# Tuning a nanobody against a DUF6968 protein

The target is a DUF6968 domain-containing protein from Gammaproteobacteria: MKRAIVKARFDAISIEGEQLTVKIAIRAPEPDPKSAGGDWRCKVKLDGLGNKTFIYGVDALQALSLALKFVESELRAFTDAGWHFYLPGCPDHPVDMAACYFPQL

The starting binder is a nanobody (VHH): QVQLQESGGGTVQPGGSLKLSCSAAPERISDFLTVGWFRQAPGQEREFVAGIWSTRDKTYYADSVKGRFTISRDNAMNAVYLQMNSVKAEDTAVYYCAASHFLIPPDEEELYKYWGQGTQVTVSS

Here is the predicted structure of the unmutated complex.
């Protein structure tokens, strides 16, 4: 059963002009079936960045919170490497991922 | 920038013991929720050895080292350790400390963003 609670899609263009599609999916927190002690996990998929993994936590809240921070960390690494993000198919519509999705309050 | 530093490598006889340590600067090793040890022997792929999560100090081991190696954390000493007991010739390798700010599967090498430079362990008679 598919339990993605977040899906998002962007185009990314490097300073050299290389282009790729970045797809973000996060599944709902679930108990880790291998944990006797009640750990939780979120599946995180970052197509275009090559990452598909679980991010863990001591409960559902921590697993989800760390999964979101993991996504932010991966996107920041991409922008630090010179990639810029855009709405899908819209190279004239840049998206500042940090300001729009991960603002500091 | 975060630097991981391994220490404790050297030469040890088969059946002997050696203790490796990993620390971080300017952050502390306790800032990382996952710390792992990997190793690479000449001509081999780098492989997972052991990992520890900061939550409950949950530990993970490759089958080849279970029962012989112990990973542990000491936040007061700013260190994660790998106690190597009953060492064998096949344990000869460069050992790397790696860390992540997240609770990740400890054997997924690609998810670790911070790596030390490695310390040589040589098991010889």
């Amino acid at each position: 059963m598919k339990r993605a609670i977040v899906k998002a899609r962007f185009d990314a263009i490097s300073i050299e002009g290389e282009q790729l599609t970045v797809k973000i999916a996060i599944r709902a927190p679930e108990p880790d079936p291998k944990s006797a002690g009640g750990d939780w996990r979120c599946k995180v998929k970052l197509d275009g960045l090559g990452n598909k993994t679980f991010i863990y936590g001591v409960d559902a809240l921590q697993a989800l919170s760390l999964a979101l921070k993991f996504v932010e960390s991966e996107l920041r690494a991409f922008t630090d490497a010179g990639w810029h993000f855009y709405l899908p198919g819209c190279p004239d519509h840049p998206v500042d991922m940090a300001a729009c999705y991960f603002p500091q309050l | 920038q975060v630097q991981l530093q391994e220490s404790g490598g050297g030469t040890v006889q088969p059946g002997g013991s050696l203790k490796l340590s990993c620390s971080a600067a300017p952050e502390r090793i306790s800032d990382f929720l996952t710390v792992g040890w990997f190793r690479q022997a000449p001509g081999q792929e780098r492989e997972f050895v052991a990992g520890i999560w900061s939550t409950r100090d949950k530990t993970y081991y490759a089958d080849s080292v279970k029962g012989r190696f112990t990973i542990s954390r000491d936040n007061a000493m700013n260190a994660v350790y790998l106690q190597m007991n009953s060492v064998k010739a096949e344990d000869t390798a460069v050992y790397y400390c790696a860390a992540s700010h997240f609770l990740i599967p400890p054997d997924e090498e690609e998810l670790y963003k911070y790596w030390g430079q490695g310390t040589q362990v040589t098991v010889s008679s």

The target's site comprises a loop (K34 to D39), a strand (T53 to G57) followed by V58, and a helical face including L66, K69, F70, S73 and E74. The binder's CDR2 meets the loop and strand, while its CDR3 spans strand and helix. Numbering runs sequentially along each chain, without an antibody scheme.

Every structure here, and every gain, loss or tie, is a computational estimate. Each candidate mutates the reference, meaning the best design so far, and is compared with it.

## T to V at position 55, F to S at position 102

Problem: Is it correct to say that this candidate outperforms the reference in binding?

Solution: Incorrect; it is predicted to underperform badly. The binder's T55 rests against target V58, and its F102 against the helix at L66, K69, F70 and S73. The candidate has no reliable pose. Losing the large ring is a plausible cause, though the two mutations cannot be separated.

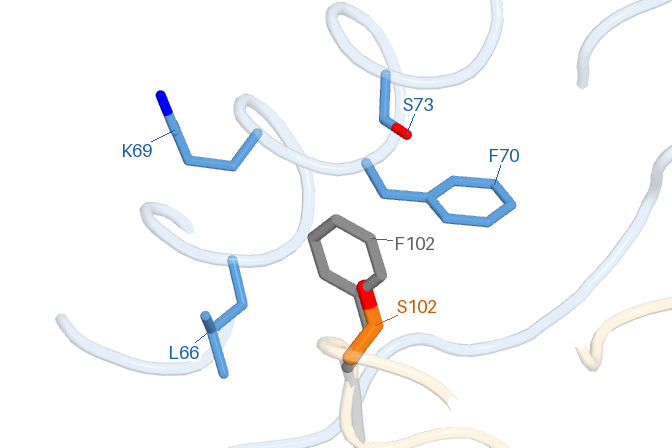
F to S at position 102, overlaid on the earlier pose, with the old side chain gray, the new one orange and target L66, K69, F70 and S73 blue. Each close-up shows one of several predicted models, with close polar atoms joined by dashes; a bond that most other predictions lack is treated as absent in the text.

## L to D at position 111

Problem: Can this mutation be regarded as beneficial for engaging the target?

Solution: No, it is predicted to be highly detrimental. The binder's L111 leans on target T53, and with aspartate the model finds no convincing placement. Burying a charge where a hydrophobic side chain sat is probably costly.

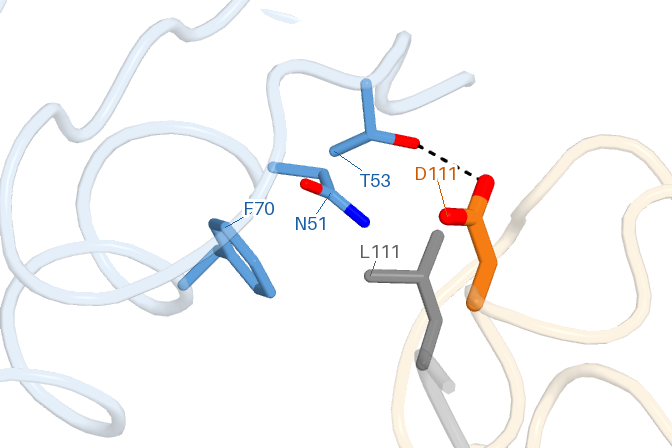
L to D at position 111, with target N51, T53 and F70.

## P to M at position 105, E to N at position 108

Problem: How would binding shift with these mutations?

Solution: It is predicted to strengthen, and this candidate becomes the reference. Methionine keeps proline's contact with target Y56, while asparagine gives up glutamate's hydrogen bond to target T53. Elsewhere, binder W53 reaches target D39 and binder R56 bonds to the backbone of target V58, but binder K113 loses its salt bridge to target E74. These mixed changes single out neither mutation.

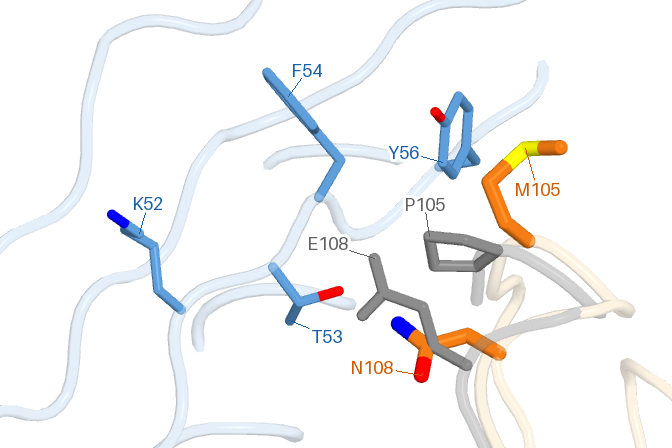
P to M at position 105 and E to N at position 108, with target T53, F54 and Y56.

## W to R at position 53

Problem: Would this mutation be a gain or a loss for binding?

Solution: A predicted loss. The binder's W53 lies against target D39 and Y56. Arginine keeps the Y56 contact and forms a salt bridge with D39, so the contacts alone do not explain the decline.

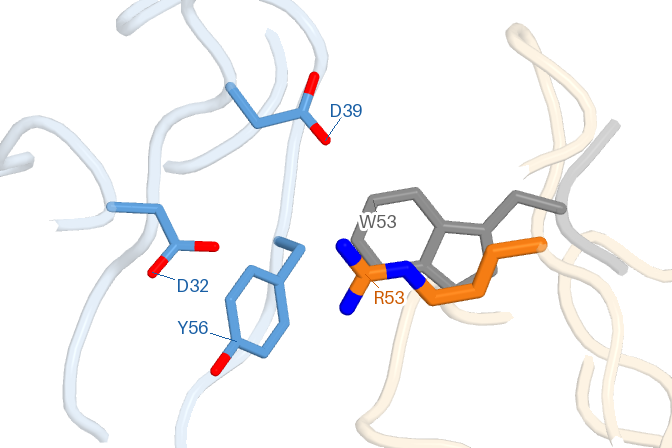
W to R at position 53, with target D32, D39 and Y56.

## M to D at position 105, L to I at position 111

Problem: Compared with the reference, does this version bind better?

Solution: Yes, predicted binding improves, and both mutations carry forward. Binder D105 still lies against target Y56 and adds a hydrogen bond to it, while I111 keeps leucine's contacts with target T53 and F70. Binder R56 loses its bond to the backbone of target V58. The new hydrogen bond may help, but its effect is not isolated.

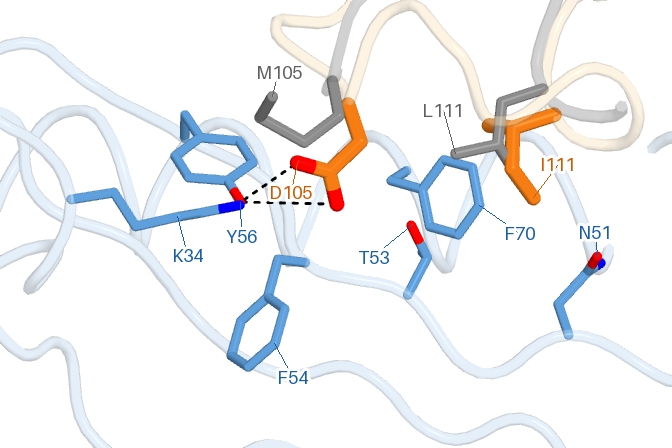
M to D at position 105 and L to I at position 111, with target T53, Y56 and F70.

## F to T at position 102, D to L at position 105

Problem: Do these mutations make the binder stickier?

Solution: No, it is predicted to be much less sticky, and no dependable pose emerges. Threonine cannot cover the target helix as phenylalanine does, and leucine cannot repeat aspartate's hydrogen bond to target Y56. Either loss could matter.

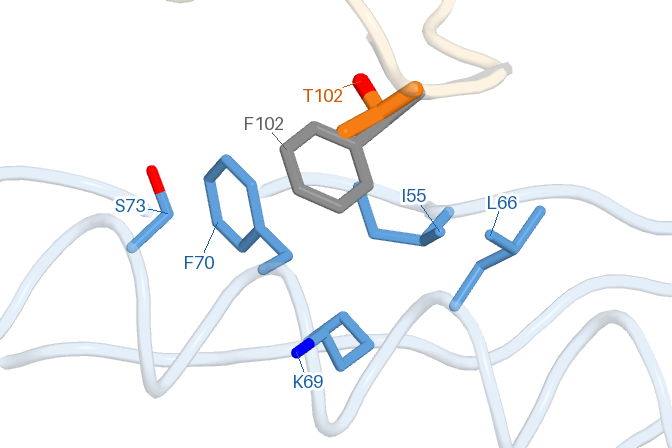
F to T at position 102, overlaid on the earlier pose, with target L66, K69, F70 and S73.

## I to P at position 104

Problem: Is it correct to say that proline here outperforms the reference?

Solution: Incorrect; it is predicted to underperform. The binder's I104 only grazes target F54, I55 and Y56, and proline still grazes F54 and Y56. Its rigid ring may strain the backbone next to binder L103, which forms a main-chain hydrogen bond with target Y56.

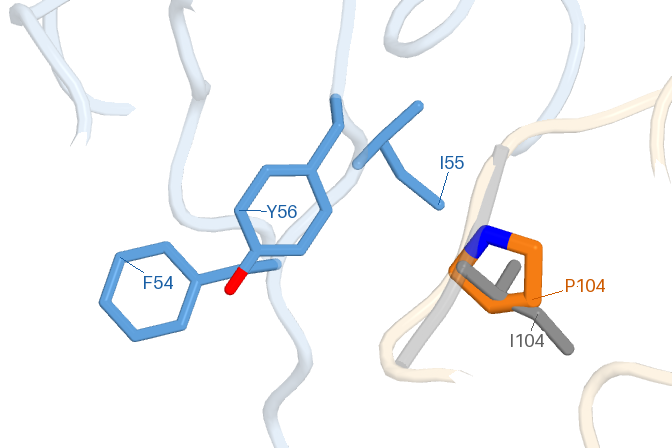
I to P at position 104, with target F54, I55 and Y56.

## K to V at position 58, F to S at position 102

Problem: Can this pair be regarded as beneficial?

Solution: No, it is predicted to be very harmful, leaving the pose uncertain. Valine cannot make binder K58's salt bridge to target D39, and serine removes the ring from the target helix. Three failed pairs now share a small polar residue at 102, which is suggestive without proving the cause.

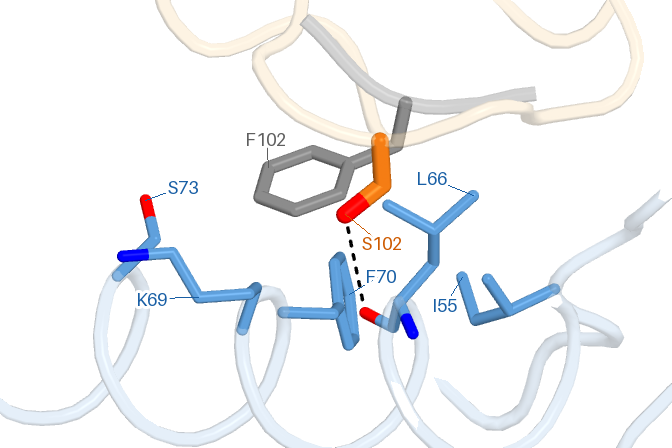
F to S at position 102, with target L66, K69, F70 and S73.

## I to V at position 111

Problem: How would binding shift with this mutation?

Solution: It would probably not shift, by this prediction, so the reference keeps isoleucine. Valine loses contact with target T53 but still meets F70. Given the aspartate result, hydrophobic character seems to matter more here than exact size.

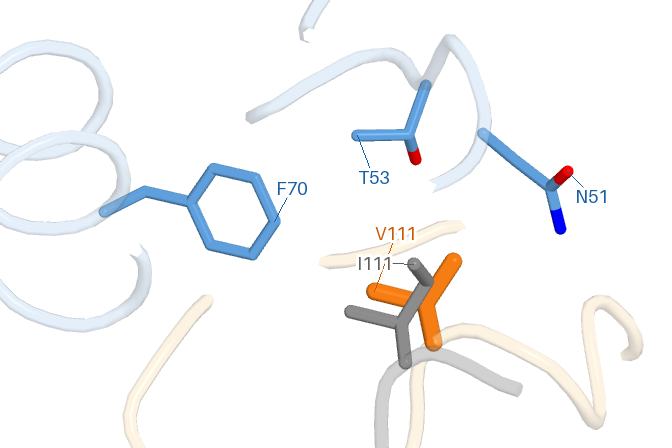
I to V at position 111, with target N51, T53 and F70.

## R to Y at position 56, L to T at position 103

Problem: Would this pair be a gain or a loss?

Solution: A large predicted loss. Tyrosine trades binder R56's salt bridge to target D39 and bond to the G37 backbone for packing against D39 and V58 and a bond to the G57 backbone. Threonine keeps leucine's main-chain bond and packing with target Y56 but misses L66. Binder F102 also leaves target L66, and binder T55 leaves target V58. Both lost charge pairing and thinner hydrophobic cover may contribute.

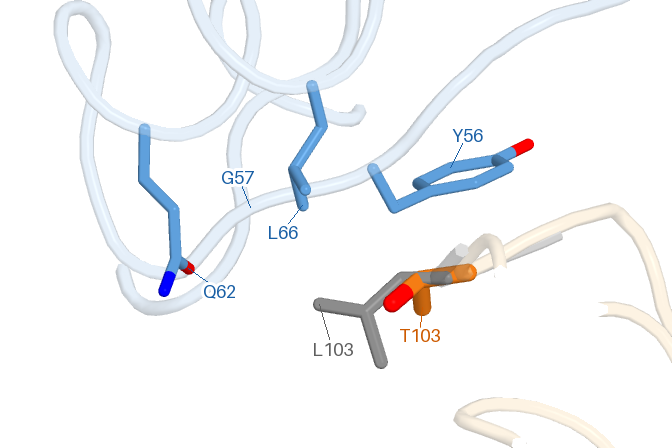
L to T at position 103, with target Y56, G57, Q62 and L66.

## I to V at position 104, K to R at position 113

Problem: Does this version improve on the reference's binding?

Solution: No, predicted binding is on a par, and neither mutation is kept. Valine brushes the target strand as isoleucine does. Binder K113 pairs with target E74 in this reference; arginine preserves that salt bridge and adds a hydrogen bond to S73, without evident benefit.

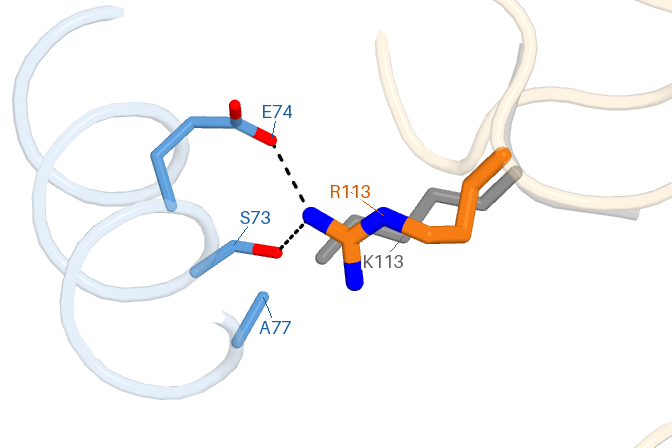
K to R at position 113, with target S73, E74 and A77.

## R to Y at position 56, L to E at position 103

Problem: Do these mutations make the binder stickier?

Solution: No, far less sticky in the prediction, with no trustworthy pose. Tyrosine again removes the charge facing target D39, and glutamate puts an acid where leucine nestles against target Y56 and L66. That hydrophobic spot probably resists charge, although neither mutation is tested alone.

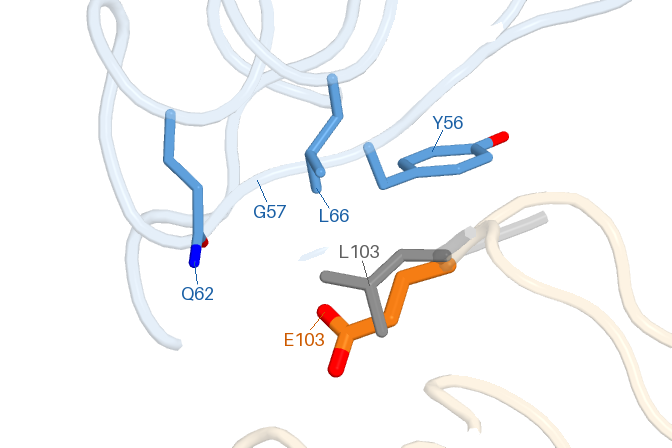
L to E at position 103, overlaid on the earlier pose, with target Y56, G57, Q62 and L66.

## D to N at position 105, N to Y at position 108

Problem: Is it correct to say that this candidate outperforms the reference?

Solution: Incorrect; it is predicted to bind less well. Binder N105 loses aspartate's hydrogen bond to target Y56 and only skims F54 and Y56. Binder Y108 turns a faint touch on target T53 into packing and bonds to N51. Those additions may not repay the loosened hold on Y56.

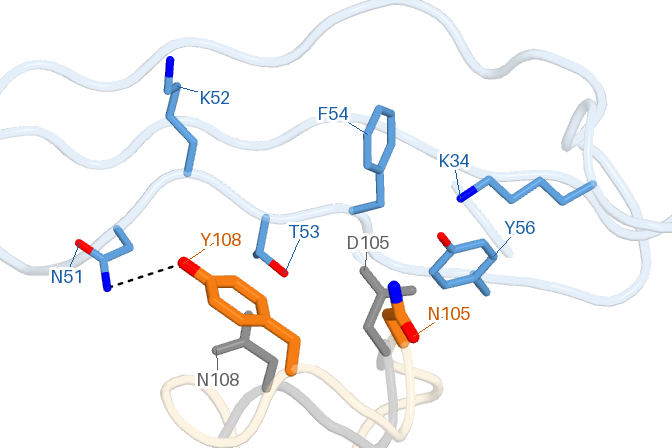
D to N at position 105 and N to Y at position 108, with target N51, T53, F54 and Y56.

## W to R at position 53

Problem: Can this mutation be regarded as beneficial in the present reference?

Solution: Yes, it is predicted to be beneficial, and it joins the reference. Tryptophan here contacts only target Y56; arginine retains that and forms a salt bridge with D39. Binder T55 moves from target V58 to hydrogen-bond with D39, while binder R56 gives up its D39 salt bridge and settles against G37. Binder L33 leaves target L66.

The same mutation hurt before D105 and I111 were present. Its value evidently depends on context, perhaps on whether CDR2 can rearrange around target D39.

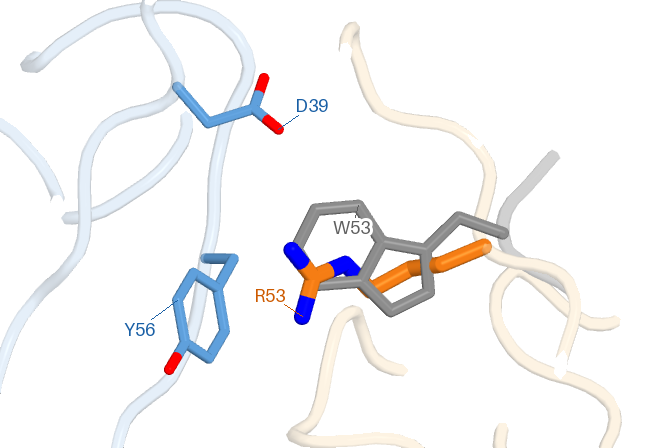
W to R at position 53, with target D39 and Y56.

## D to R at position 57, K to R at position 113

Problem: How would binding shift with this pair?

Solution: It is predicted to weaken. Despite the like charge of target D39 nearby, binder D57 hydrogen-bonds to S35 and the backbone of A36 and G37, and its own backbone bonds to D39. Arginine makes no lasting contact, and its neighbours rearrange, with binder R56 regaining the D39 salt bridge. Binder R113 keeps lysine's bonds to target S73 and E74, so position 57 is the likelier cause.

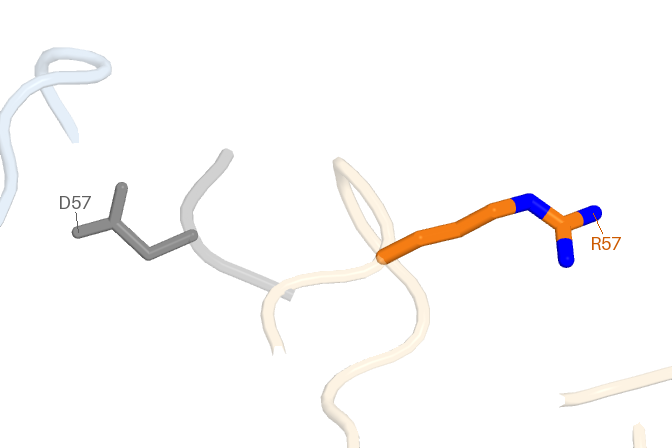
D to R at position 57, with the old binder overlaid on the new pose and no target residue near enough to draw.

## D to Q at position 57, I to T at position 104

Problem: Would these mutations be a gain or a loss?

Solution: A heavy predicted loss. Glutamine also lets go of the target loop, while threonine, like isoleucine, only skirts the strand. Binder R53 and R56 gain salt bridges to target D32 and D39 respectively, but R56 loses its packing against D39 and V58 and its backbone bond to D39. A short acid at 57 probably fits the loop better, though threonine may share the blame.

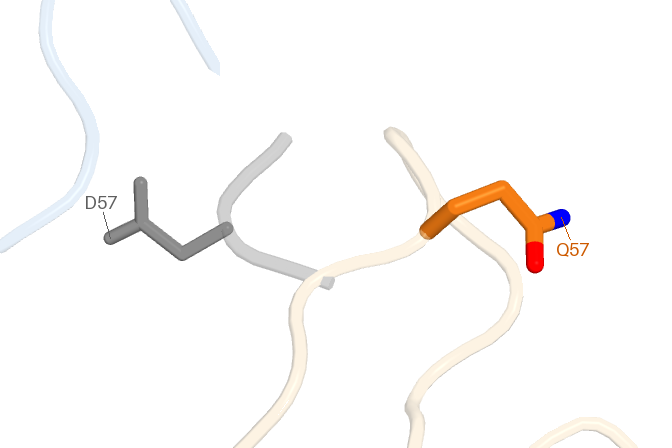
D to Q at position 57, with the old binder overlaid on the new pose and no target residue within drawing range.

## F to L at position 102

Problem: Compared with the reference, does this version bind better?

Solution: No, predicted binding declines sharply. Binder F102 covers target K69, F70 and S73, whereas leucine reaches L66 and F70. Binder R56 also loses target G38. This lone mutation suggests that hydrophobicity is not enough, and that the helix suits a broad, flat ring.

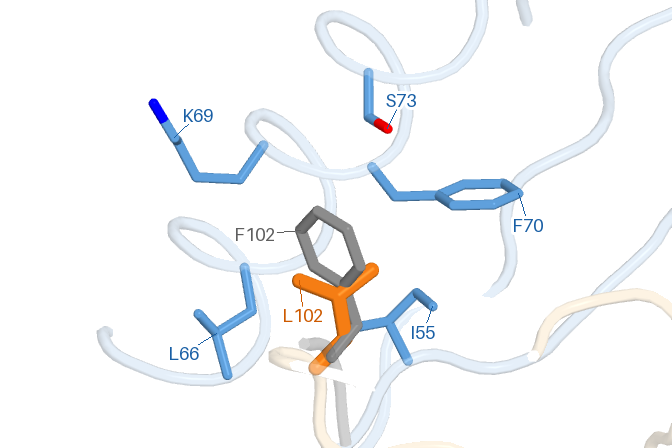
F to L at position 102, with target L66, K69, F70 and S73.

## R to N at position 56

Problem: Does this mutation make the binder stickier?

Solution: No, it is predicted to be far less sticky. Binder R56 lies along target G37, G38, D39 and V58, with hydrogen bonds to D39 and V58 that involve backbone atoms. Asparagine hardly reaches D39. Binder T55 also loses target D39, and binder D57 its bond to S35, so the long arginine seems to brace its neighbours.

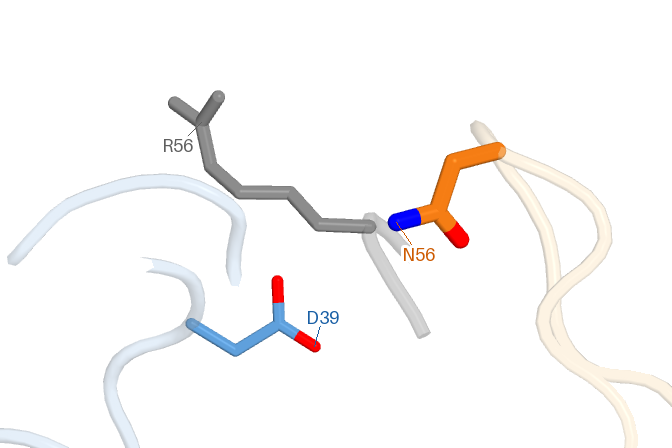
R to N at position 56, with target D39.

## What the predictions favor

The best design overall is: QVQLQESGGGTVQPGGSLKLSCSAAPERISDFLTVGWFRQAPGQEREFVAGIRSTRDKTYYADSVKGRFTISRDNAMNAVYLQMNSVKAEDTAVYYCAASHFLIDPDNEEIYKYWGQGTQVTVSS

It carries W to R at position 53, P to D at position 105, E to N at position 108 and L to I at position 111. Its modelled interface is confident, and it is predicted to bind far better than the start.

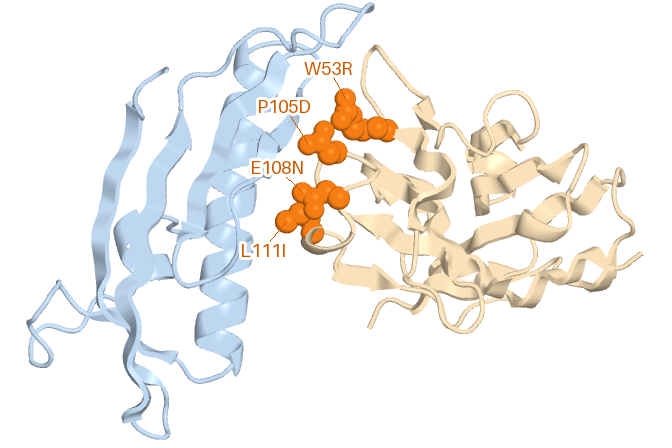
The whole final complex, with the target pale blue, the binder pale orange and the side chains that differ from the start as orange spheres.

Against the target helix, the predictions favor phenylalanine at binder position 102, with a positive residue at 113 facing target E74. Between helix and strand, they favor leucine at 103 and a hydrophobic residue such as isoleucine or valine at 111. The preferred design also hydrogen-bonds to target Y56 through binder D105 and to target T53 through binder N108.

At the target loop, they favor a long arginine at binder position 56, a short aspartate at 57 and, with the improved CDR3 in place, arginine at 53 to pair with target D39.

They argue against shrinking binder position 102 or 56, placing an acid at 111 or proline at 104, and, less certainly, making 103 polar or lengthening 57. An added salt bridge is no guarantee of better predicted binding, particularly when the fit against the target loop suffers.